User: How does a nanobody grip a site where a glycine-rich loop, offering mostly backbone, runs into a helix that mixes greasy and charged side chains? The target is an acylphosphatase from the Parcubacteria group.

Target: MIKRVTLKISGLVQGVGYRYLAQREAKKRGFVGYIKNLADGSVELVAEGEEKNLKDFIQWCYNGVGPAQVQKIEENWSEATGNFDDFVIR

Starting nanobody: ELQLVESGGGLVQAGGSLTVSCAASGSISSIDYLGWSRQAPGKERELVAEIIDGSLIDYADTVKGRFTISRDNAKNTLYLQMNSLKPEDTAMYYCAAISVDPLTGGVSNYWGQGTQVTVSG

Structure prediction before any mutation:
């Protein structure tokens, strides 16, 4: 089932290449959506794709890559809109 | 094996300008991520400016319009030009580089030791 997930990713996640690395991984897994920095130092990630695959991707986001240190990910699940055609950094 | 060394920090009066530099021991022309962050006493480290995938440039809201990130690939050096400095810009400034091996996907990260910028009011 195609779903949308909105993640708020907290921790040492800005200024560490997180958006770039997550974009690469999301594209590799076939997701569409976006990732952006929030003013409070967290990262917002919106992805649409198969629910099971999104759950695996969230585990990847937690385990981090590079110098990122993720403390918490807040998940909000919803129906996919189909309004994305790529995974972009905003 | 990339080594990063920041320099150019110092004491400057509010309203003044300063450029800090980050010299790399190897090529930066193909580096996937280059960036500046800072840490003030008693605060967490925060993003200042970054170059993503060689072309996407982004700034923290607190420095937008005052700071400029740039690089000189011939000198393997990343720069941060800081104008209209304020006391709240006082911090240790760090550069970072991240590369991704295109064959393996392996991620390498590099940090400098920092350079102190102190803005007196």
């Amino acid at each position: 089932m195609i779903k949308r997930v909105t993640l708020k990713i907290s921790g040492l996640v800005q200024g560490v290449g997180y958006r770039y690395l997550a974009q690469r991984e999301a594209k590799k897994r076939g997701f569409v959506g976006y990732i952006k920095n929030l003013a409070d130092g967290s990262v917002e990630l919106v992805a649409e794709g198969e629910e099971k695959n999104l759950k695996d991707f969230i585990q990847w986001c937690y385990n981090g890559v590079g110098p990122a240190q993720v403390q918490k990910i807040e998940e909000n699940w919803s129906e996919a809109t189909g309004n994305f055609d790529d995974f972009v950094i905003r | 094996e990339l080594q990063l060394v920041e320099s150019g920090g110092g004491l400057v009066q509010a309203g003044g300008s300063l450029t800090v530099s980050c010299a790399a021991s190897g090529s930066i022309s193909s580096i996937d991520y280059l960036g500046w962050s800072r840490q003030a006493p008693g605060k967490e480290r925060e993003l200042v400016a970054e170059i993503i995938d060689g072309s996407l440039i982004d700034y923290a809201d607190t420095v937008k319009g005052r700071f400029t990130i740039s690089r000189d690939n011939a000198k393997n050096t990343l720069y941060l030009q800081m104008n209209s400095l304020k006391p709240e810009d006082t911090a240790m400034y760090y550069c970072a580089a991240i590369s991704v091996d295109p064959l393996t996907g392996g991620v390498s990260n590099y940090w400098g030791q920092g350079t102190q910028v102190t803005v007196s009011g």

Model: It has to cover the nonpolar surface without burying charges that lack partners. Every structure and effect on binding described here comes from computation rather than measurement. Residues are numbered sequentially along each chain, not by an antibody scheme.

User: What does D32G do in CDR1?

Model: The modelled interface improves, and this mutant becomes the parent sequence. Binder Asp32 packs against target Tyr20 and hydrogen-bonds to it, whereas glycine hardly reaches it. Binder Tyr33 and Val100 now meet that ring, and binder Ile98 trades target Val16 for Leu21. Removing the side chain may let its neighbours settle against the helix.

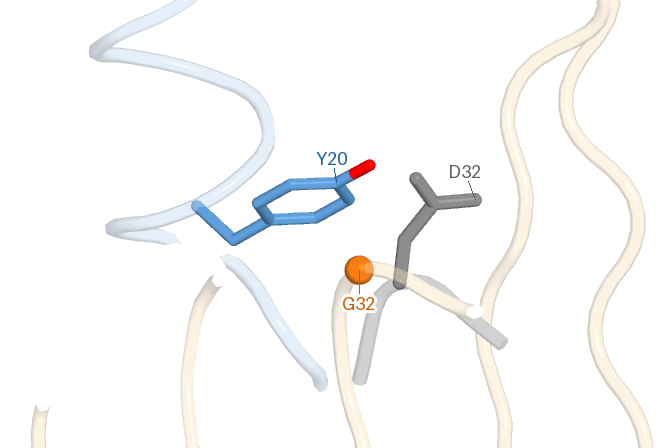
D32G beside target Tyr20, with the old side chain gray, the new residue orange and the target blue. The close-ups each come from a single predicted structure, whose polar contacts are dashed; the discussion ignores those that don't recur across predictions.

User: What about D53R in CDR2 with V100I in CDR3?

Model: Predicted binding is about the same, so the parent sequence stays. Arg53 keeps the contact with target Tyr20 and adds a hydrogen bond to Gln23, while Ile100 adds target Leu21 to Tyr20 and Arg24. Binder Ile98 exchanges target Pro67 for Gly17. The extra contacts bring no net benefit.

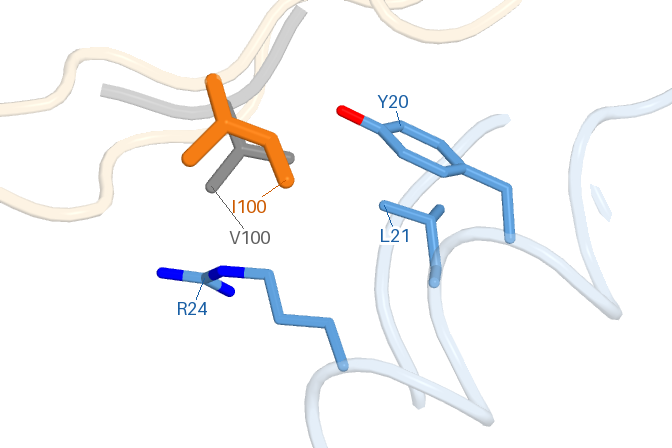
V100I with target Tyr20, Leu21 and Arg24.

User: And I52L in CDR2?

Model: This mutant is a poorer predicted binder. Both isomers lie against target Tyr20 and Ile89, so the partners alone don't explain it. Isoleucine's branching near the backbone may fit better, though CDR3 contacts also shift, with binder Ile98 leaving target Pro67.

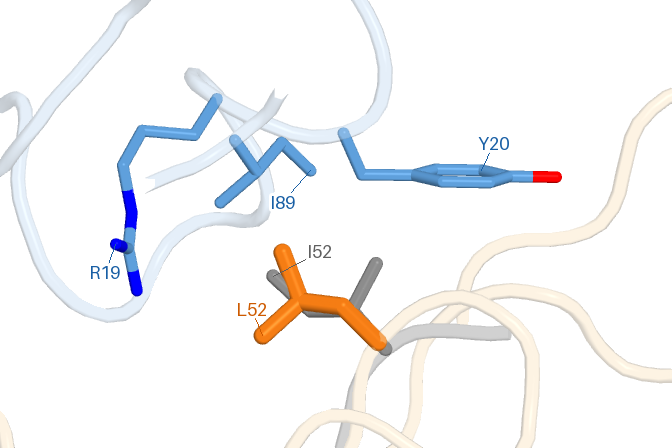
I52L with target Arg19, Tyr20 and Ile89.

User: How does D53E fare?

Model: The modelled interface is essentially unchanged, and the edit is not kept. Glutamate carries the same charge one carbon further out and rests on target Tyr20 just as aspartate does, suggesting some tolerance for length here.

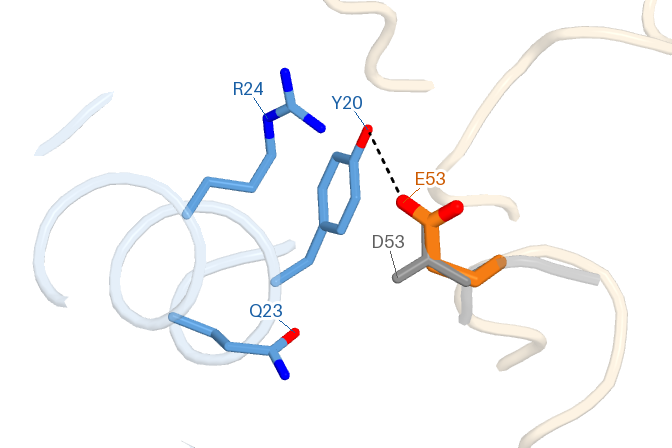
D53E with target Tyr20, Gln23 and Arg24.

User: Suppose Y33N in CDR1 is paired with V100I?

Model: The pair is predicted to weaken binding greatly. Binder Tyr33 covers target Gly17 and Tyr20 and hydrogen-bonds to the Gly15 backbone, while the shorter asparagine retains only Tyr20. Ile100 again adds target Leu21, and binder Ile98 loses target Pro67. Losing the ring's reach to the loop is a plausible cause, but this mutant doesn't separate the edits.

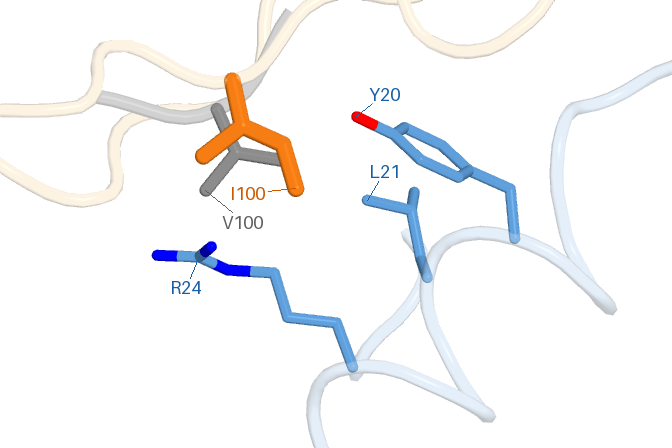
V100I beside target Tyr20, Leu21 and Arg24.

User: What happens with V107I and N109D in CDR3?

Model: Together they give a better predicted binder, and both enter the parent sequence. Ile107 keeps target Leu21 and extends to Gly66, and Asp109 sits on target Pro67 as asparagine does. Binder Ile98 regains target Val16, although binder Tyr33 loses its backbone hydrogen bond. Fuller nonpolar packing may be responsible, but neither edit can be credited alone.

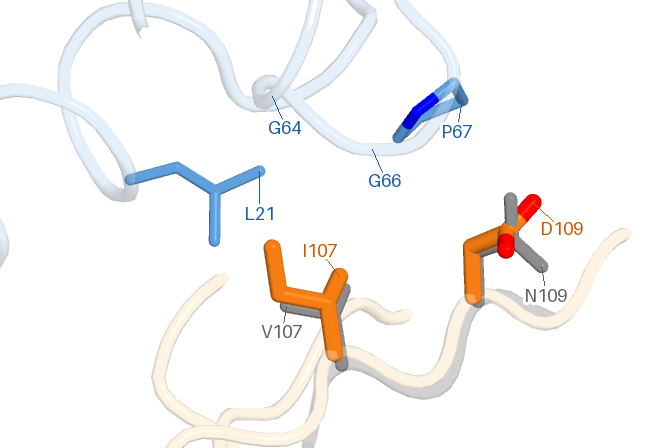
V107I and N109D with target Leu21, Gly64, Gly66 and Pro67.

User: What about E50Y in CDR2?

Model: The modelled interface deteriorates sharply. Binder Glu50 forms a salt bridge with target Arg19, which a bulky, neutral tyrosine cannot replace. That loss is a likely cause, but the mutant cannot be placed reliably on the target, so its contacts are unknown.

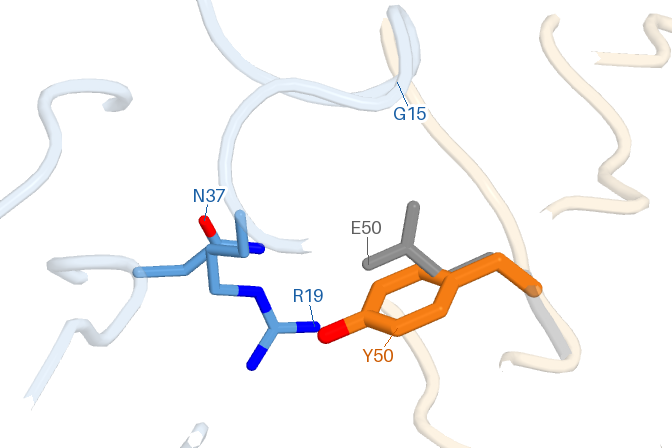
E50Y laid onto the parent sequence's pose, with target Gly15, Arg19 and Asn37.

User: And G32T?

Model: It is a much poorer predicted binder. Unlike glycine, threonine presses against target Tyr20 and hydrogen-bonds to it, but binder Tyr33 and Asp53 both lose that ring. The new contact seems to come at its neighbours' expense.

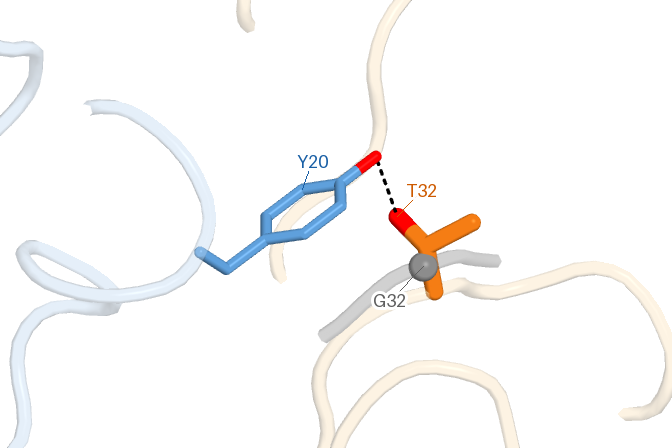
G32T beside target Tyr20.

User: How do Y33F and the CDR2 edit L56Y do together?

Model: They are predicted to weaken binding. Phe33 lacks the hydroxyl but keeps target Gly17 and Tyr20 and adds Gly15. Tyr56 retains leucine's contact with target Ile89 and reaches Arg90, hydrogen-bonding to its backbone. Against these gains, binder Trp111 loses target Pro67. The contacts don't clearly explain the result or single out either edit.

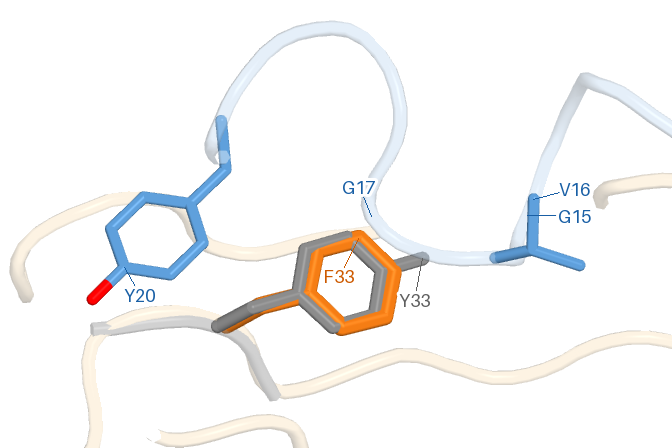
Y33F with target Gly15, Val16, Gly17 and Tyr20.

User: What about I52L with D58R, both in CDR2?

Model: The modelled interface deteriorates badly. Binder Asp58 pairs with target Arg19, and arginine replaces that salt bridge with two positive charges close together, despite new contacts with target Ile89 and Arg90. Leu52 only grazes target Tyr20 and Ile89, and binder Leu47, Asp53 and Leu56 each lose a contact. Repulsion probably contributes, though I52L is already unfavorable alone.

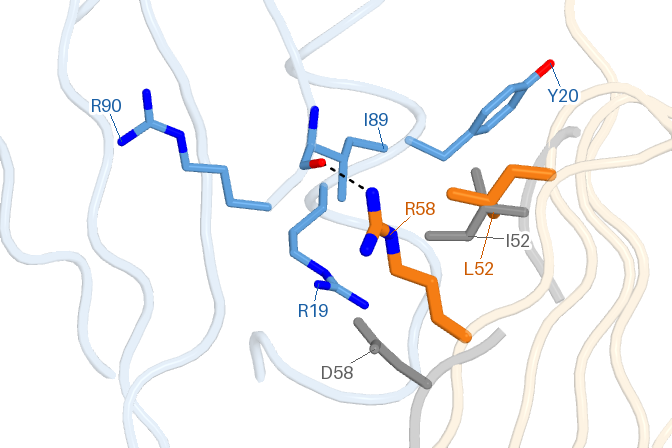
D58R and I52L with target Arg19, Tyr20, Ile89 and Arg90.

User: What if G32D restores the starting residue?

Model: The reversal makes a poorer predicted binder. Asp32 recovers its hydrogen bond and packing with target Tyr20, but binder Tyr33 and Val100 come off that ring, and binder Ile98 leaves target Leu21. These are the very contacts gained with glycine, which supports the idea that a side chain here obstructs them.

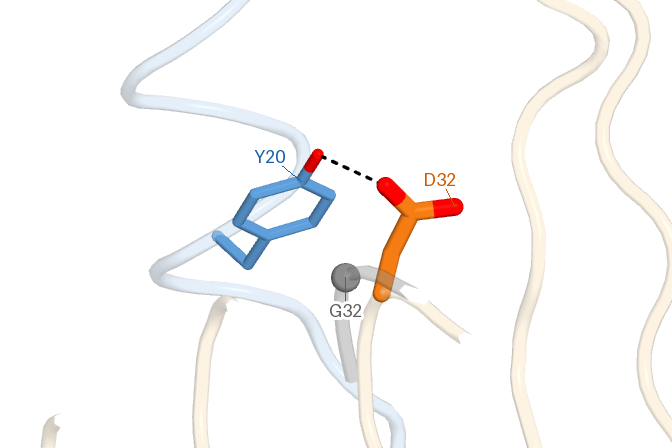
G32D beside target Tyr20.

User: What does L34M do in CDR1?

Model: It is predicted to weaken binding. Neither leucine nor methionine touches the target consistently. Binder Tyr33 gains hydrogen bonds to the backbone of target Gly15 and Val16, while binder Ile98 loses Val16. These contacts give no clear explanation, and the effect may arise from packing within the nanobody.

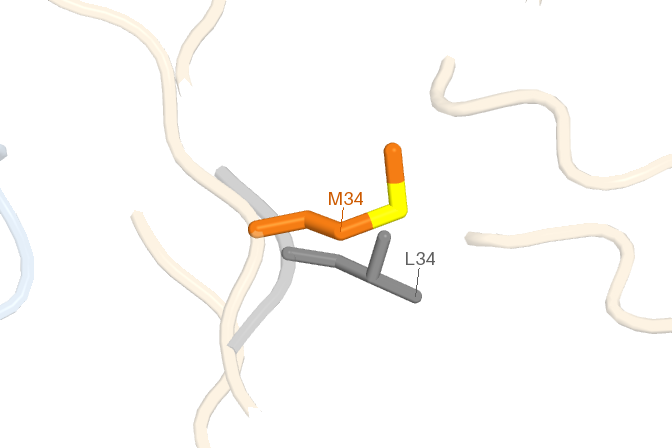
L34M, with no target residue close enough to be drawn.

User: And V100Y?

Model: This edit is predicted to strengthen binding and joins the parent sequence. Valine touches target Tyr20 and Arg24, whereas tyrosine also covers Leu21 and Glu25. It hydrogen-bonds to Glu25 and, through its own backbone, to Tyr20. Binder Asp53 moves from target Tyr20 into a salt bridge with Arg24. A broad ring with a polar tip seems well suited to this partly greasy, partly charged helix.

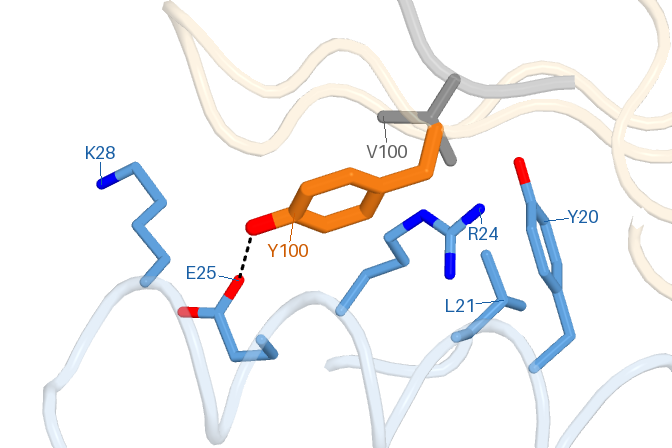
V100Y with target Tyr20, Leu21, Arg24, Glu25 and Lys28.

User: How does G32F fare?

Model: This mutant is a far poorer predicted binder. Phenylalanine reaches target Tyr20 and Leu21, but binder Tyr33 loses Tyr20, binder Glu44 loses target Leu12, and binder Asp53 gives up its salt bridge. Acidic, polar and aromatic side chains here all separate Tyr33 from the target's ring, which suggests a shortage of room.

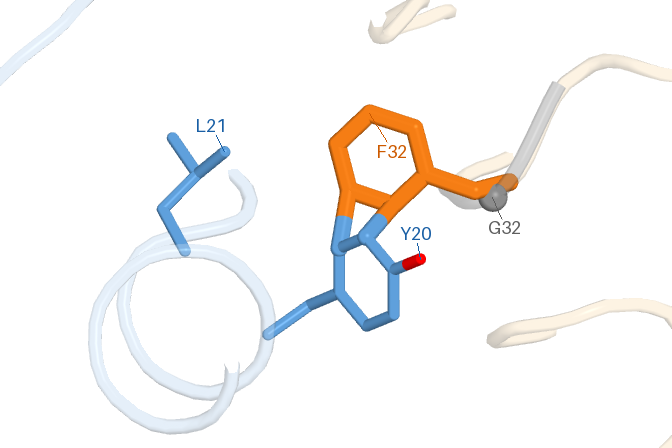
G32F with target Tyr20 and Leu21.

User: What about Y33N on its own?

Model: The modelled interface deteriorates. Asn33 still touches target Tyr20 but no longer reaches Gly17. Glycine leaves backbone exposed for a flat ring to lie on, and asparagine is probably too small to span both loop and helix.

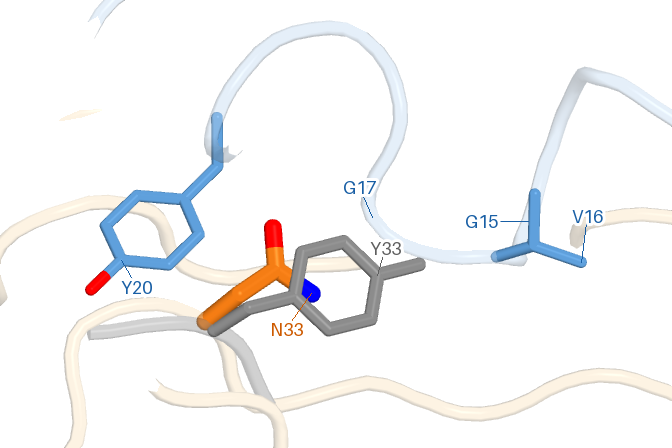
Y33N with target Gly15, Val16, Gly17 and Tyr20.

User: And I52E?

Model: Binding is predicted to weaken greatly. Glu52 keeps target Tyr20 and gains a salt bridge to Arg19, but loses Ile89. Binder Glu50 and Asp58 already pair with that arginine, so another acid may crowd negative charge into a spot better filled by hydrocarbon.

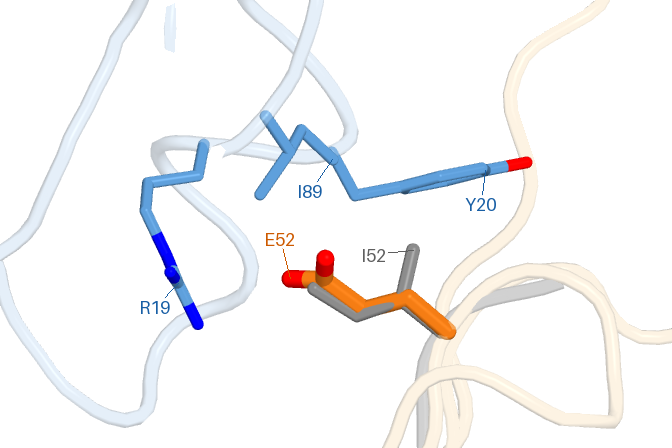
I52E with target Arg19, Tyr20 and Ile89.

User: What does I98T do in CDR3?

Model: It gives a poorer predicted binder. Isoleucine bridges target Val16 and Leu21, while the smaller, more polar threonine holds only Leu21. Binder Tyr33 picks up target Val16 and a hydrogen bond to the Gly15 backbone, apparently too little to replace the nonpolar bridge.

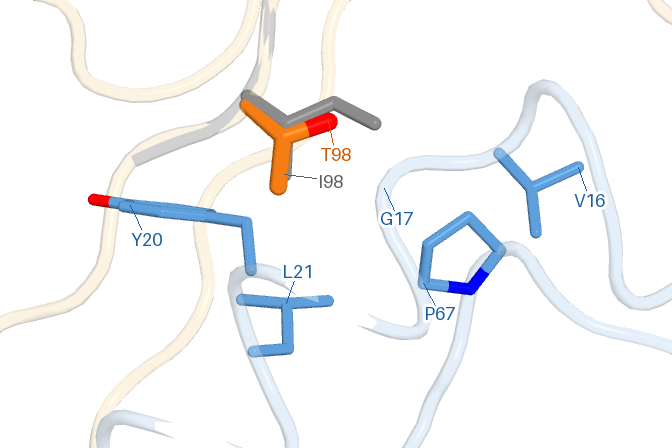
I98T with target Val16, Gly17, Tyr20, Leu21 and Pro67.

User: How about D53W with Y100M?

Model: The modelled interface deteriorates, so the parent sequence stands. Trp53 lies against target Tyr20 and Arg24 and hydrogen-bonds to Gln23, but cannot keep aspartate's salt bridge. Met100 retains target Leu21, Arg24 and the hydrogen bond to Tyr20 and adds Trp60, yet loses Tyr20 packing and all contact with Glu25. The lost polar pairings may matter, though either edit could be responsible.

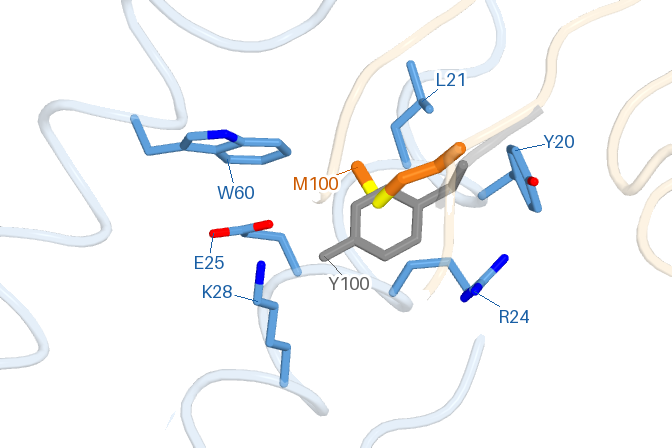
Y100M with target Tyr20, Leu21, Arg24, Glu25, Lys28 and Trp60.

User: Which design comes out best overall?

Model: The one carrying D32G, V100Y, V107I and N109D. It is a far better predicted binder than the starting nanobody, and its interface is modelled with confidence.

Final nanobody: ELQLVESGGGLVQAGGSLTVSCAASGSISSIGYLGWSRQAPGKERELVAEIIDGSLIDYADTVKGRFTISRDNAKNTLYLQMNSLKPEDTAMYYCAAISYDPLTGGISDYWGQGTQVTVSG

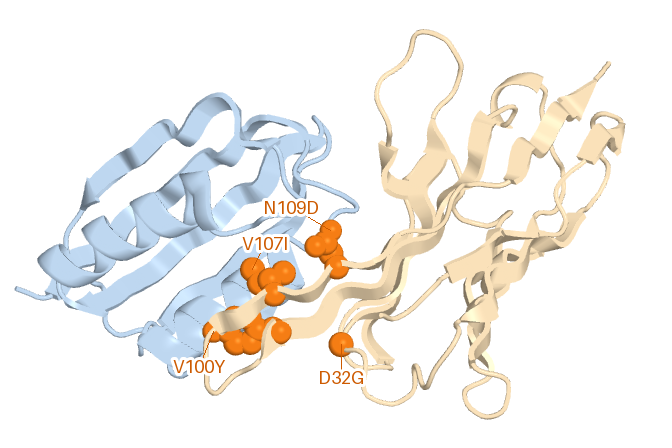
The final complex, with the target pale blue, the binder pale orange and the side chains that differ from the start as orange spheres.

User: So what does this target want from a binder?

Model: The predictions favor acids at binder positions 50 and 58, facing target Arg19, with Ile52 and Leu56 covering target Ile89. They favor tyrosine at binder position 33, spanning target Gly17 and Tyr20, and at 100, lying along the helix to target Glu25. Glycine is preferred at 32, apparently because it leaves room around target Tyr20.

In CDR3, they favor nonpolar Ile98 across target Val16 and Leu21, plus Ile107 and Asp109, supported only as a pair, against target Leu21 and Pro67. Binder position 53 accepts either acid alongside Val100, and its aspartate pairs with target Arg24 once Tyr100 is present.

They argue against a side chain at binder position 32, leucine or an acid at 52, methionine at 34, small polar residues at 33 or 98, and removing or reversing the charges facing target Arg19. An added hydrogen bond or salt bridge often fails to improve predicted binding when neighbouring packing is lost.